Mutating a nanobody against a DUF5606 domain-containing protein

The site on this DUF5606 domain-containing protein posed a problem of mixed chemistry. Nonpolar side chains on its strands lay among loops bearing backbone polar groups and many glutamates. A binder had to cover the greasy parts while compensating any polar group that it cut off from water. All structures and outcomes here were computed, and every verdict on binding rests on a predicted score for the interface, with nothing measured.

Target sequence: MNLHGIVSVSGKPGLWRAMAQSKTGFILESLDAQKLKLVVNLNTAKLAALEEITVFGEDEDLKLTDILEKMKALENIPDAKKADGKALRAFFREVAPDHDEEKVYASDIKKIISWFEILKSRPEFNAEPEAAAAETTETETPAE

Starting nanobody, 112 residues: EVQLVESGGGLVQAGGSLRLSCVASGITIRRSRLAWYRQPPGNERDWVATILGRLKFYADSVKGRFTVSRDNAKNTLYLQMNSLEPEDTATYYCWDNFRNIWGQGTLVTVSS

Here is the predicted structure of the unmutated complex.
């Protein structure tokens, strides 16, 4: 999978493509057919590159990309909104057997499921990993 | 304790190059959105460059001349500055978005 340019925003559902940074904001585009633009505050918004996200493990952190690859092989992914905590934990033990059960919450598992559902239909999810990524050069937008 | 420490500033002639470093201690810089800012003498702090994963963003004034990079094994953020101009004279700061912490700054002076 190649998740280059895909980000999550702390406190917001969904996934976004990072488009540009200006002096006042970070410009994002939704990962859906609508391609909605969102501008987030540079100082308060916490952005994470999806390809670099890790999950707490018993010994060392687990790569989200490895977890998502294992989820591709499953026929039955729990419904994040309907599954109870036991069902979510049982699922997560299958795809991430070494996860730290004291530090990984059901809400984190639900979030990972929701991201998988967004990603599974996208071409980049089944693409080969890109070698050292080409530098993305975004110009600062004119001040408003 | 978490700290960011910049180094590599100095005096350079116009057209020259410098490489700034920002070493993080007490934390890892993985996945954090990291940025370089600069404060010219008597002016406000301005955004220069951002790195977020493999994504890199640049202010128009430095695009094509500056390159931001990161070495996760050394826990270090870099700014390669080429084709320096007198207008690039400033104190340069690194910033960690997740922790909202700043380095102490490193002075770059570009003479004509």
């Amino acid at each position: 999978m190649n998740l280059h340019g895909i980000v999550s925003v702390s406190g917001k559902p969904g996934l976004w493509r990072a488009m540009a940074q200006s002096k006042t904001g970070f410009i994002l585009e939704s990962l859906d057919a609508q391609k909605l633009k969102l501008v987030v505050n540079l100082n308060t918004a916490k952005l994470a590159a999806l390809e670099e996200i890790t999950v707490f493990g018993e010994d060392e952190d687990l790569k989200l990309t490895d977890i998502l690859e294992k989820m591709k092989a499953l026929e039955n992914i729990p419904d994040a909104k309907k599954a109870d905590g036991k069902a979510l934990r049982a699922f997560f033990r299958e795809v991430a057997p070494d996860h730290d059960e004291e530090k990984v919450y059901a809400s984190d598992i639900k979030k990972i499921i929701s991201w998988f559902e967004i990603l599974k239909s996208r071409p980049e999810f089944n693409a080969e990993p890109e070698a050292a990524a080409a530098e993305t050069t975004e110009t600062e937008t004119p001040a408003e | 304790e978490v700290q960011l420490v910049e180094s590599g500033g100095g005096l350079v002639q116009a057209g020259g190059s410098l490489r700034l470093s920002c070493v993080a201690s007490g934390i890892t810089i993985r996945r954090s959105r990291l940025a370089w800012y600069r404060q010219p003498p008597g002016n406000e702090r301005d955004w220069v460059a951002t790195i977020l994963g493999r994504l890199k963003f640049y202010a128009d004034s430095v695009k094509g001349r500056f390159t931001v990079s990161r070495d996760n094994a050394k826990n270090t953020l870099y700014l390669q500055m080429n084709s320096l101009e007198p207008e690039d004279t400033a104190t340069y700061y690194c910033w960690d978005n997740f922790r909202n912490i700043w380095g102490q700054g490193t002075l770059v002076t570009v003479s004509s």

Numbering is sequential along each chain, with no antibody scheme applied. Each step was compared with the parent sequence, meaning the best design up to that point. All mutations were in the nanobody.

Step 1 made K56→S and A59→N in CDR2. K56 had rested against target E135, and A59 had only grazed target E140. The variant was level with the parent sequence by the score, and neither mutation was kept. S56 found no consistent partner, while N59 just brushed target K23. The lysine's contact with the target's acidic tail was probably worth little.

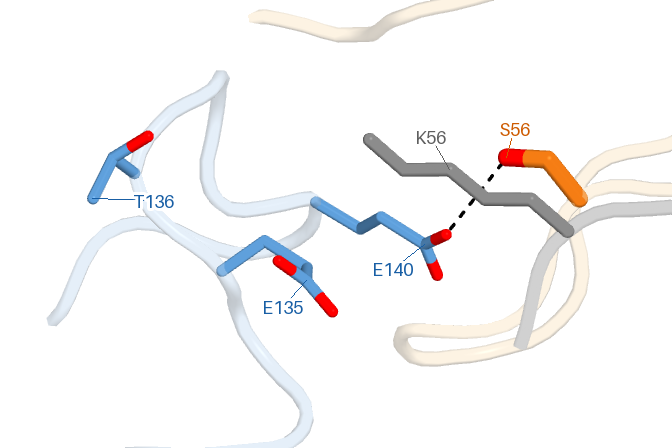
K56→S near target E135, T136 and E140, with the old side chain in gray, the new one in orange and target residues in blue. In every panel, a dashed line is a polar contact in that particular model; the text counts only contacts that most of the models share.

Step 2 combined R33→L in CDR1 with F98→A in CDR3. R33 had lain against target F26 and hydrogen-bonded to the backbone of target L42 and A45. F98 had packed against target K46 and L47, with its own backbone bonded to K46. By the score this variant was far superior, and it became the parent sequence. L33 settled against target L42 and L47, A98 retained the backbone bond, and nanobody W95 gained packing on L42. Leucine plausibly suited this nonpolar patch better than a charged arginine, which is costly to strip of water. Removing the phenyl ring may also have made room, and the two contributions could not be separated.

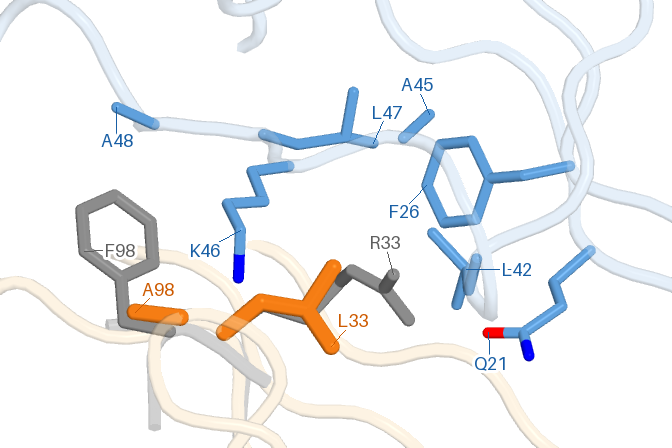
R33→L and F98→A, with target F26, L42, A45, K46 and L47 among the residues drawn.

Step 3 tried L33→I and, in CDR2, T50→S. L33 had covered target L42 and L47, and T50 had hydrogen-bonded to target Q21. The result was inferior by the score and was dropped. I33 touched both leucines and also target F26, and S50 kept the bond to Q21, but nanobody L52 lost its packing on target A48. Isoleucine's branch near the backbone, or the loss of threonine's methyl, may have disturbed the fit. Reaching an additional target residue did not ensure a better design.

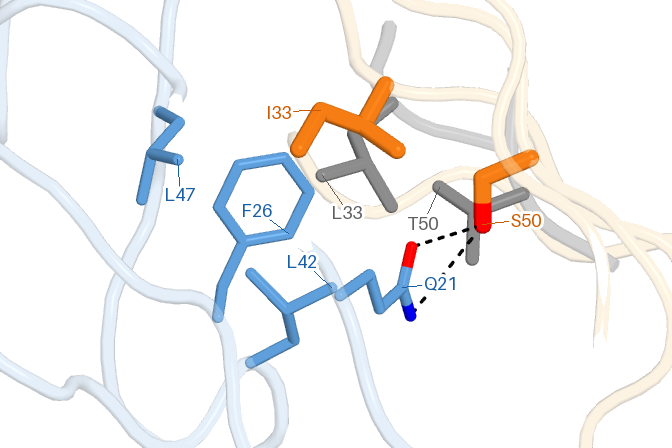
L33→I and T50→S beside target Q21, F26, L42 and L47.

Step 4 introduced L33→E and L52→G. L33 had sat on target L42 and L47, and L52, in CDR2, on target V7, L47, A48 and A49. The pair proved far inferior by the score and was discarded. The variant could not be placed reliably on the target, so its contacts were unknown. Putting a carboxylate against leucines and deleting a nearby nonpolar side chain could each have spoiled the hydrophobic patch.

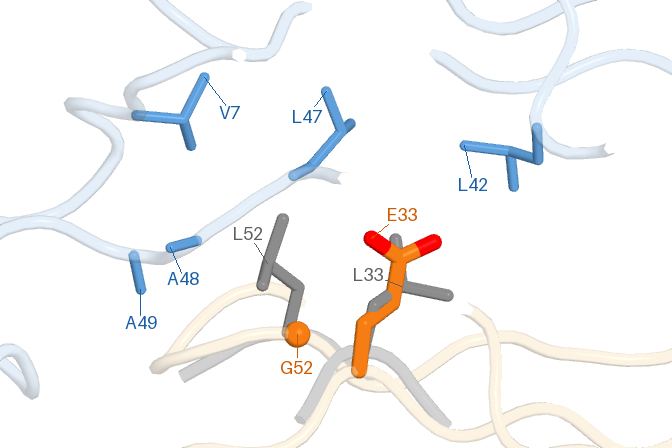
L33→E and L52→G, overlaid on the parent sequence's pose, with target V7, L42, L47, A48 and A49.

Step 5 changed CDR3 with W95→E and N97→I. W95 had leaned on target L42, while N97 had hydrogen-bonded to the backbone of target L42, A45 and L47. The score rated this variant far inferior, and the parent sequence stood. No dependable binding arrangement emerged. Isoleucine has no side-chain donor or acceptor to replace the asparagine amide, and glutamate is a poor partner for leucine, so either mutation could have been responsible.

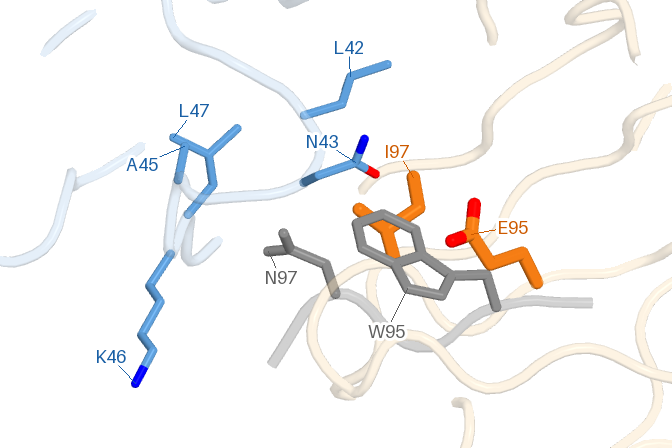
W95→E and N97→I with target L42, N43, A45, K46 and L47.

Step 6 placed aromatic rings in CDR2 through L52→F and R54→Y. L52 had contacted target V7 and L47 through A49. R54 had hydrogen-bonded to target N2, packed on H4 and E51, and formed salt bridges with E51 and E130. This design was far inferior by the score and was not kept. F52 reached the same residues as leucine, and Y54 still lay against H4 and E51, but the salt bridges were gone and the nanobody shifted. Its R31 also lost a hydrogen bond to target T54, its L55 left target H4, and its R70 lost a salt bridge to target E52. Removing a positive charge among glutamates was a likely cause, perhaps compounded by the bulk of F52.

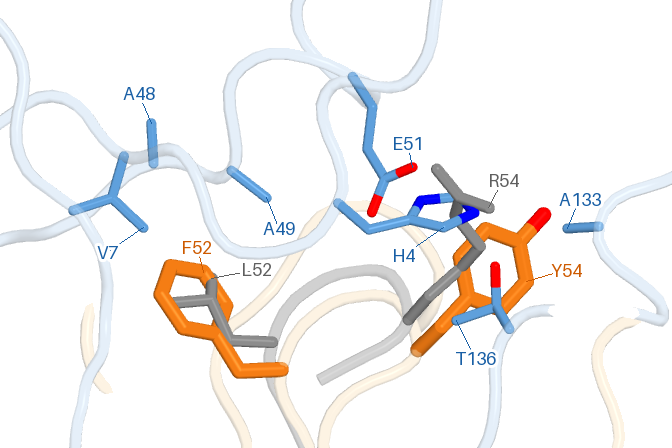
L52→F and R54→Y, with target H4, V7, A48, A49 and E51 among the residues drawn.

Step 7 paired L52→P with G53→D. L52 had packed on the strand residues around target A49, and G53 had lightly touched target A49 and E52. By the score the variant was far inferior, and it was set aside. Its position on the target was too uncertain to assign contacts. Proline may have distorted CDR2, while aspartate would have brought negative charge close to target E52.

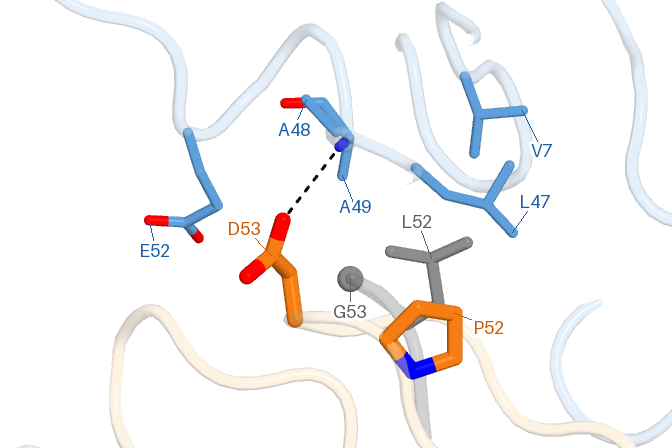
L52→P and G53→D near target V7, L47, A48, A49 and E52.

Step 8 made K56→Y and W95→M. In the parent sequence K56 had only skimmed target T137 through T139, and W95 had packed on target L42. The score was about unchanged, so the parent sequence stayed. Y56 lay against target P142, and M95 made only faint contact with L42. The nanobody shifted, its R31 trading a hydrogen bond to target T54 for one to the backbone of target E52, and its W47 gaining one to target Q21. Position 56 again appeared permissive. Tryptophan seemed replaceable by another nonpolar residue at 95, although gains and losses may have cancelled.

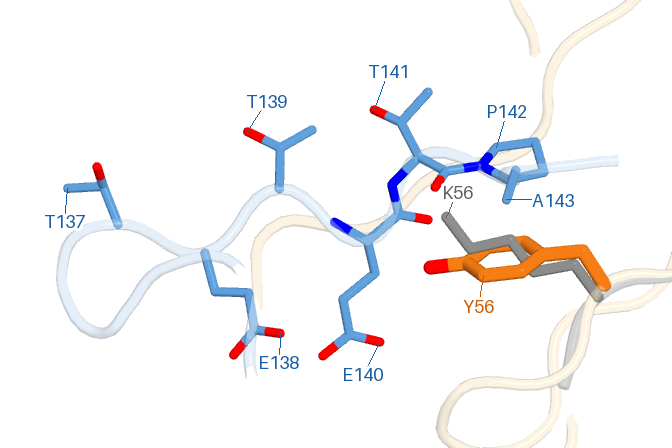
K56→Y beside the target stretch from T137 to A143.

Step 9 tested R31→L in CDR1 with A98→D. R31 had hydrogen-bonded to target T54, and A98 had bonded through its backbone to target K46. The two designs were comparable by the score, and the mutations were not carried forward. L31 merely grazed target E52, and D98 preserved the backbone bond. R31's hydrogen bond thus looked dispensable, and the contact at 98 could evidently be made with different side chains.

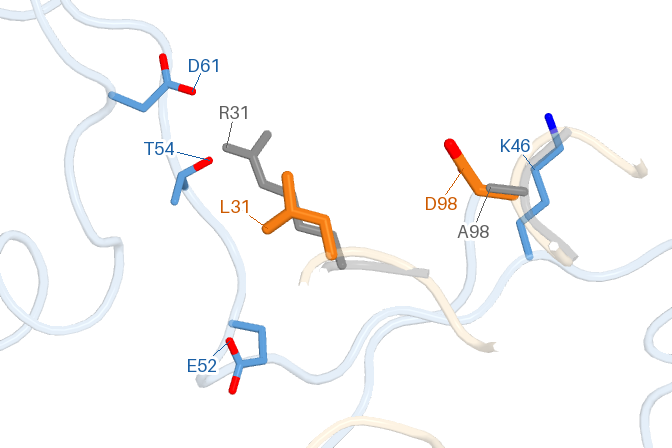
R31→L and A98→D with target K46, E52, T54 and D61.

Step 10 combined T50→V and R54→G. T50 had bonded to target Q21, and R54 had engaged target N2, H4, E51 and E130. The outcome was far inferior by the score, and both mutations were dropped. In a shifted pose, V50 packed on target F26 and G54 offered only a backbone hydrogen bond to target E51. Valine resembles threonine in shape but lacks its hydroxyl, and glycine has neither arginine's reach nor its charge. The added nonpolar contact apparently could not make up for the polar ones lost.

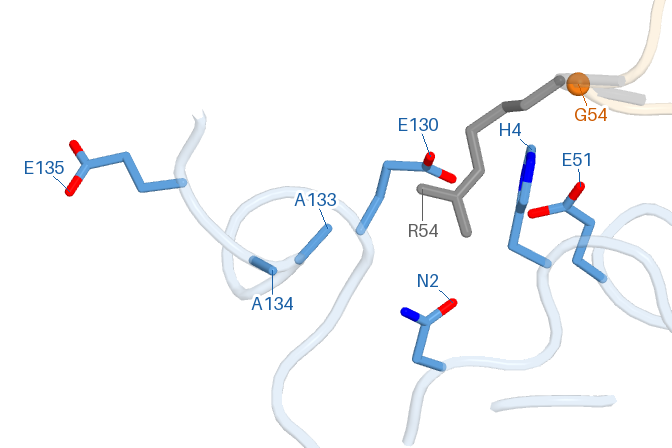
R54→G, with target N2, H4, E51 and E130 among the residues drawn.

Step 11 made R54→Q and N97→L. R54 had paired with target E51 and E130, and N97 with the backbone of target L42, A45 and L47. The variant scored as far inferior and was discarded. It had no trustworthy modelled pose. Glutamine can hydrogen-bond but cannot form a salt bridge, and leucine approximates asparagine's shape without its polarity, so both sites probably lost chemistry that they relied on.

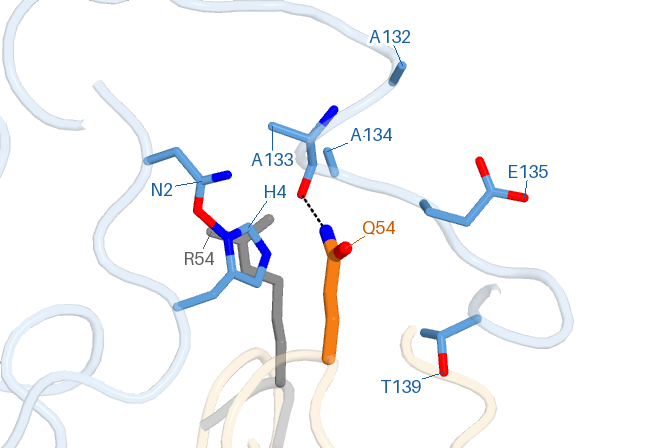
R54→Q, with target N2, H4 and E135 among the residues drawn.

Step 12 brought together L52→G and N97→P. L52 had packed against target V7 and L47 through A49, and N97 had bonded to the target backbone nearby. This too was far inferior by the score, leaving the parent sequence in place. The prediction gave no reliable placement. Glycine would have left the nonpolar surface uncovered, while proline would have removed the amide and constrained CDR3.

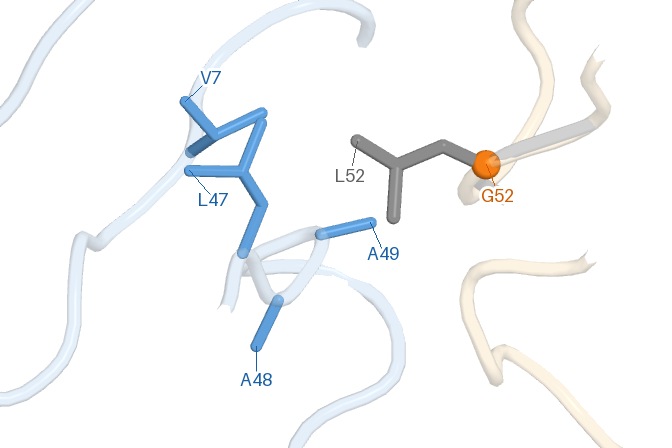
L52→G, overlaid on the parent sequence's pose, with target V7, L47, A48 and A49.

Step 13 tried G53→A and, in CDR3, R99→H. G53 had made only slight contact with target A49 and E52, and R99 had no persistent target contact. The variant was superior by the score and became the parent sequence. A53 packed against target E51 and E52, and nanobody R54 gained a hydrogen bond to target H4, although L52 lost its contact with target A48. H99 remained without a steady partner. The added methyl may have filled a small gap or steadied the loop without adding charge, but an indirect effect of H99 could not be excluded.

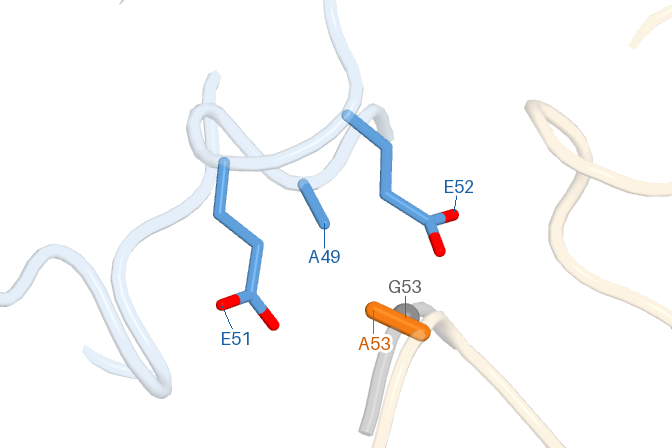
G53→A beside target A49, E51 and E52.

Step 14 made N97→V and A98→Q. N97 had held the backbone of target L42, A45 and L47, and A98 had made its backbone bond to target K46. Against the new parent sequence the score was far inferior, and the variant was dropped. V97 hardly reached L42, while Q98 hydrogen-bonded to the backbone of L47. The nanobody shifted, gaining packing from R31, T50 and W95 on target E52, Q21 and N43, respectively. However, R31 lost its packing on target T54 and a salt bridge to target D61, and R54 lost its bond to target H4. Since position 98 had accepted aspartate, the missing amide at 97 was the likelier cause.

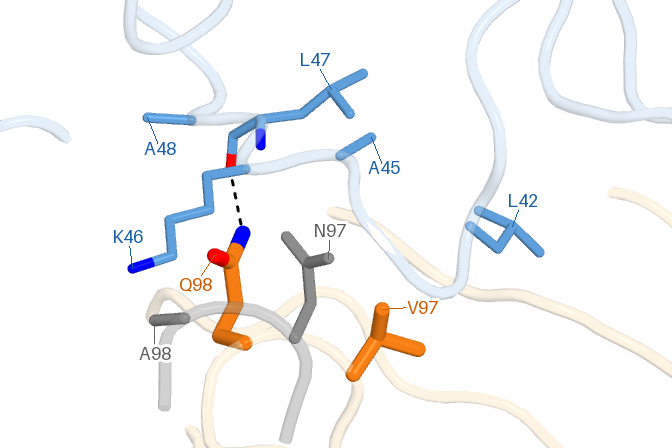
N97→V and A98→Q with target L42 and A45 through A48.

Step 15 introduced L52→I and N97→D. L52 had by now packed only on target A49, and N97 had still bonded to the backbone of target L42, A45 and L47. The score placed this variant far inferior to the parent sequence, which was retained. No pose was predicted with confidence. Aspartate matches asparagine in size but cannot donate side-chain hydrogen bonds, which would matter opposite backbone carbonyls. Isoleucine's different branching may also have contributed.

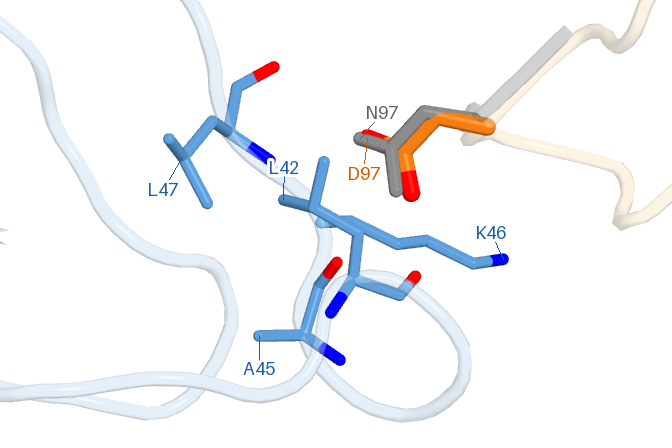
N97→D, overlaid on the parent sequence's pose, with target L42, A45, K46 and L47.

Step 16 made L33→Q and A53→N. L33 had packed on target L42 and L47, and A53 on target E51 and E52. The design was far inferior by the score and was not kept. It could not be positioned with any certainty. Glutamine would have put a polar amide on the leucine patch, and asparagine may have been too large for the space at 53.

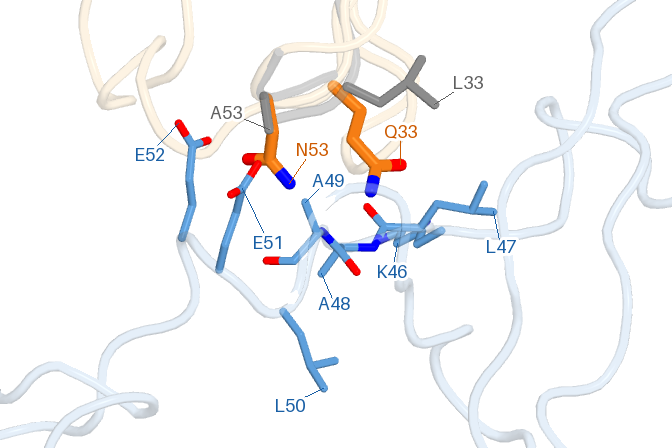
L33→Q and A53→N, overlaid on the parent sequence's pose, with target K46 through E52.

The best design overall was the one from step 13, carrying R33→L, G53→A, F98→A and R99→H. It was far superior to the starting nanobody by the score, and its interface was predicted with confidence.

Final sequence: EVQLVESGGGLVQAGGSLRLSCVASGITIRRSLLAWYRQPPGNERDWVATILARLKFYADSVKGRFTVSRDNAKNTLYLQMNSLEPEDTATYYCWDNAHNIWGQGTLVTVSS

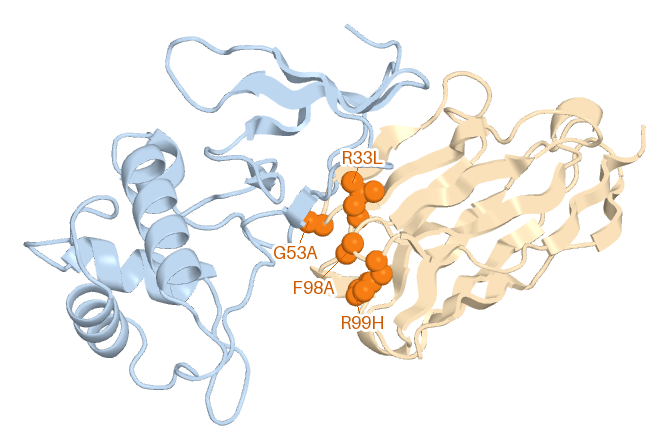
The final complex, with the target in pale blue, the nanobody in pale orange and side chains that differ from the start as orange spheres.

The predictions favored a binder that matched each part of the site separately, though paired mutations left every single-position preference an inference. They favored leucine at nanobody position 33 against target L42 and L47, and leucine at 52 over target A49. Polar contacts flanked that packing, with the N97 amide on the backbone of target L42, A45 and L47, the T50 hydroxyl on target Q21, and positive R54 by target H4, E51 and E130. Small alanines suited 53 and 98, the latter contacting the target through its backbone. Nanobody W47, L55, F57 and R70 also contributed contacts in the final model but were never varied.

Positions 31, 56, 59 and 98 appeared to allow some change, as did 95 when kept nonpolar. The predictions argued against charged or polar side chains at 33, aspartate or asparagine at 53, and loss of the charge at 54. They also disfavored every replacement tried for L52 or N97, even those of nearly the same size.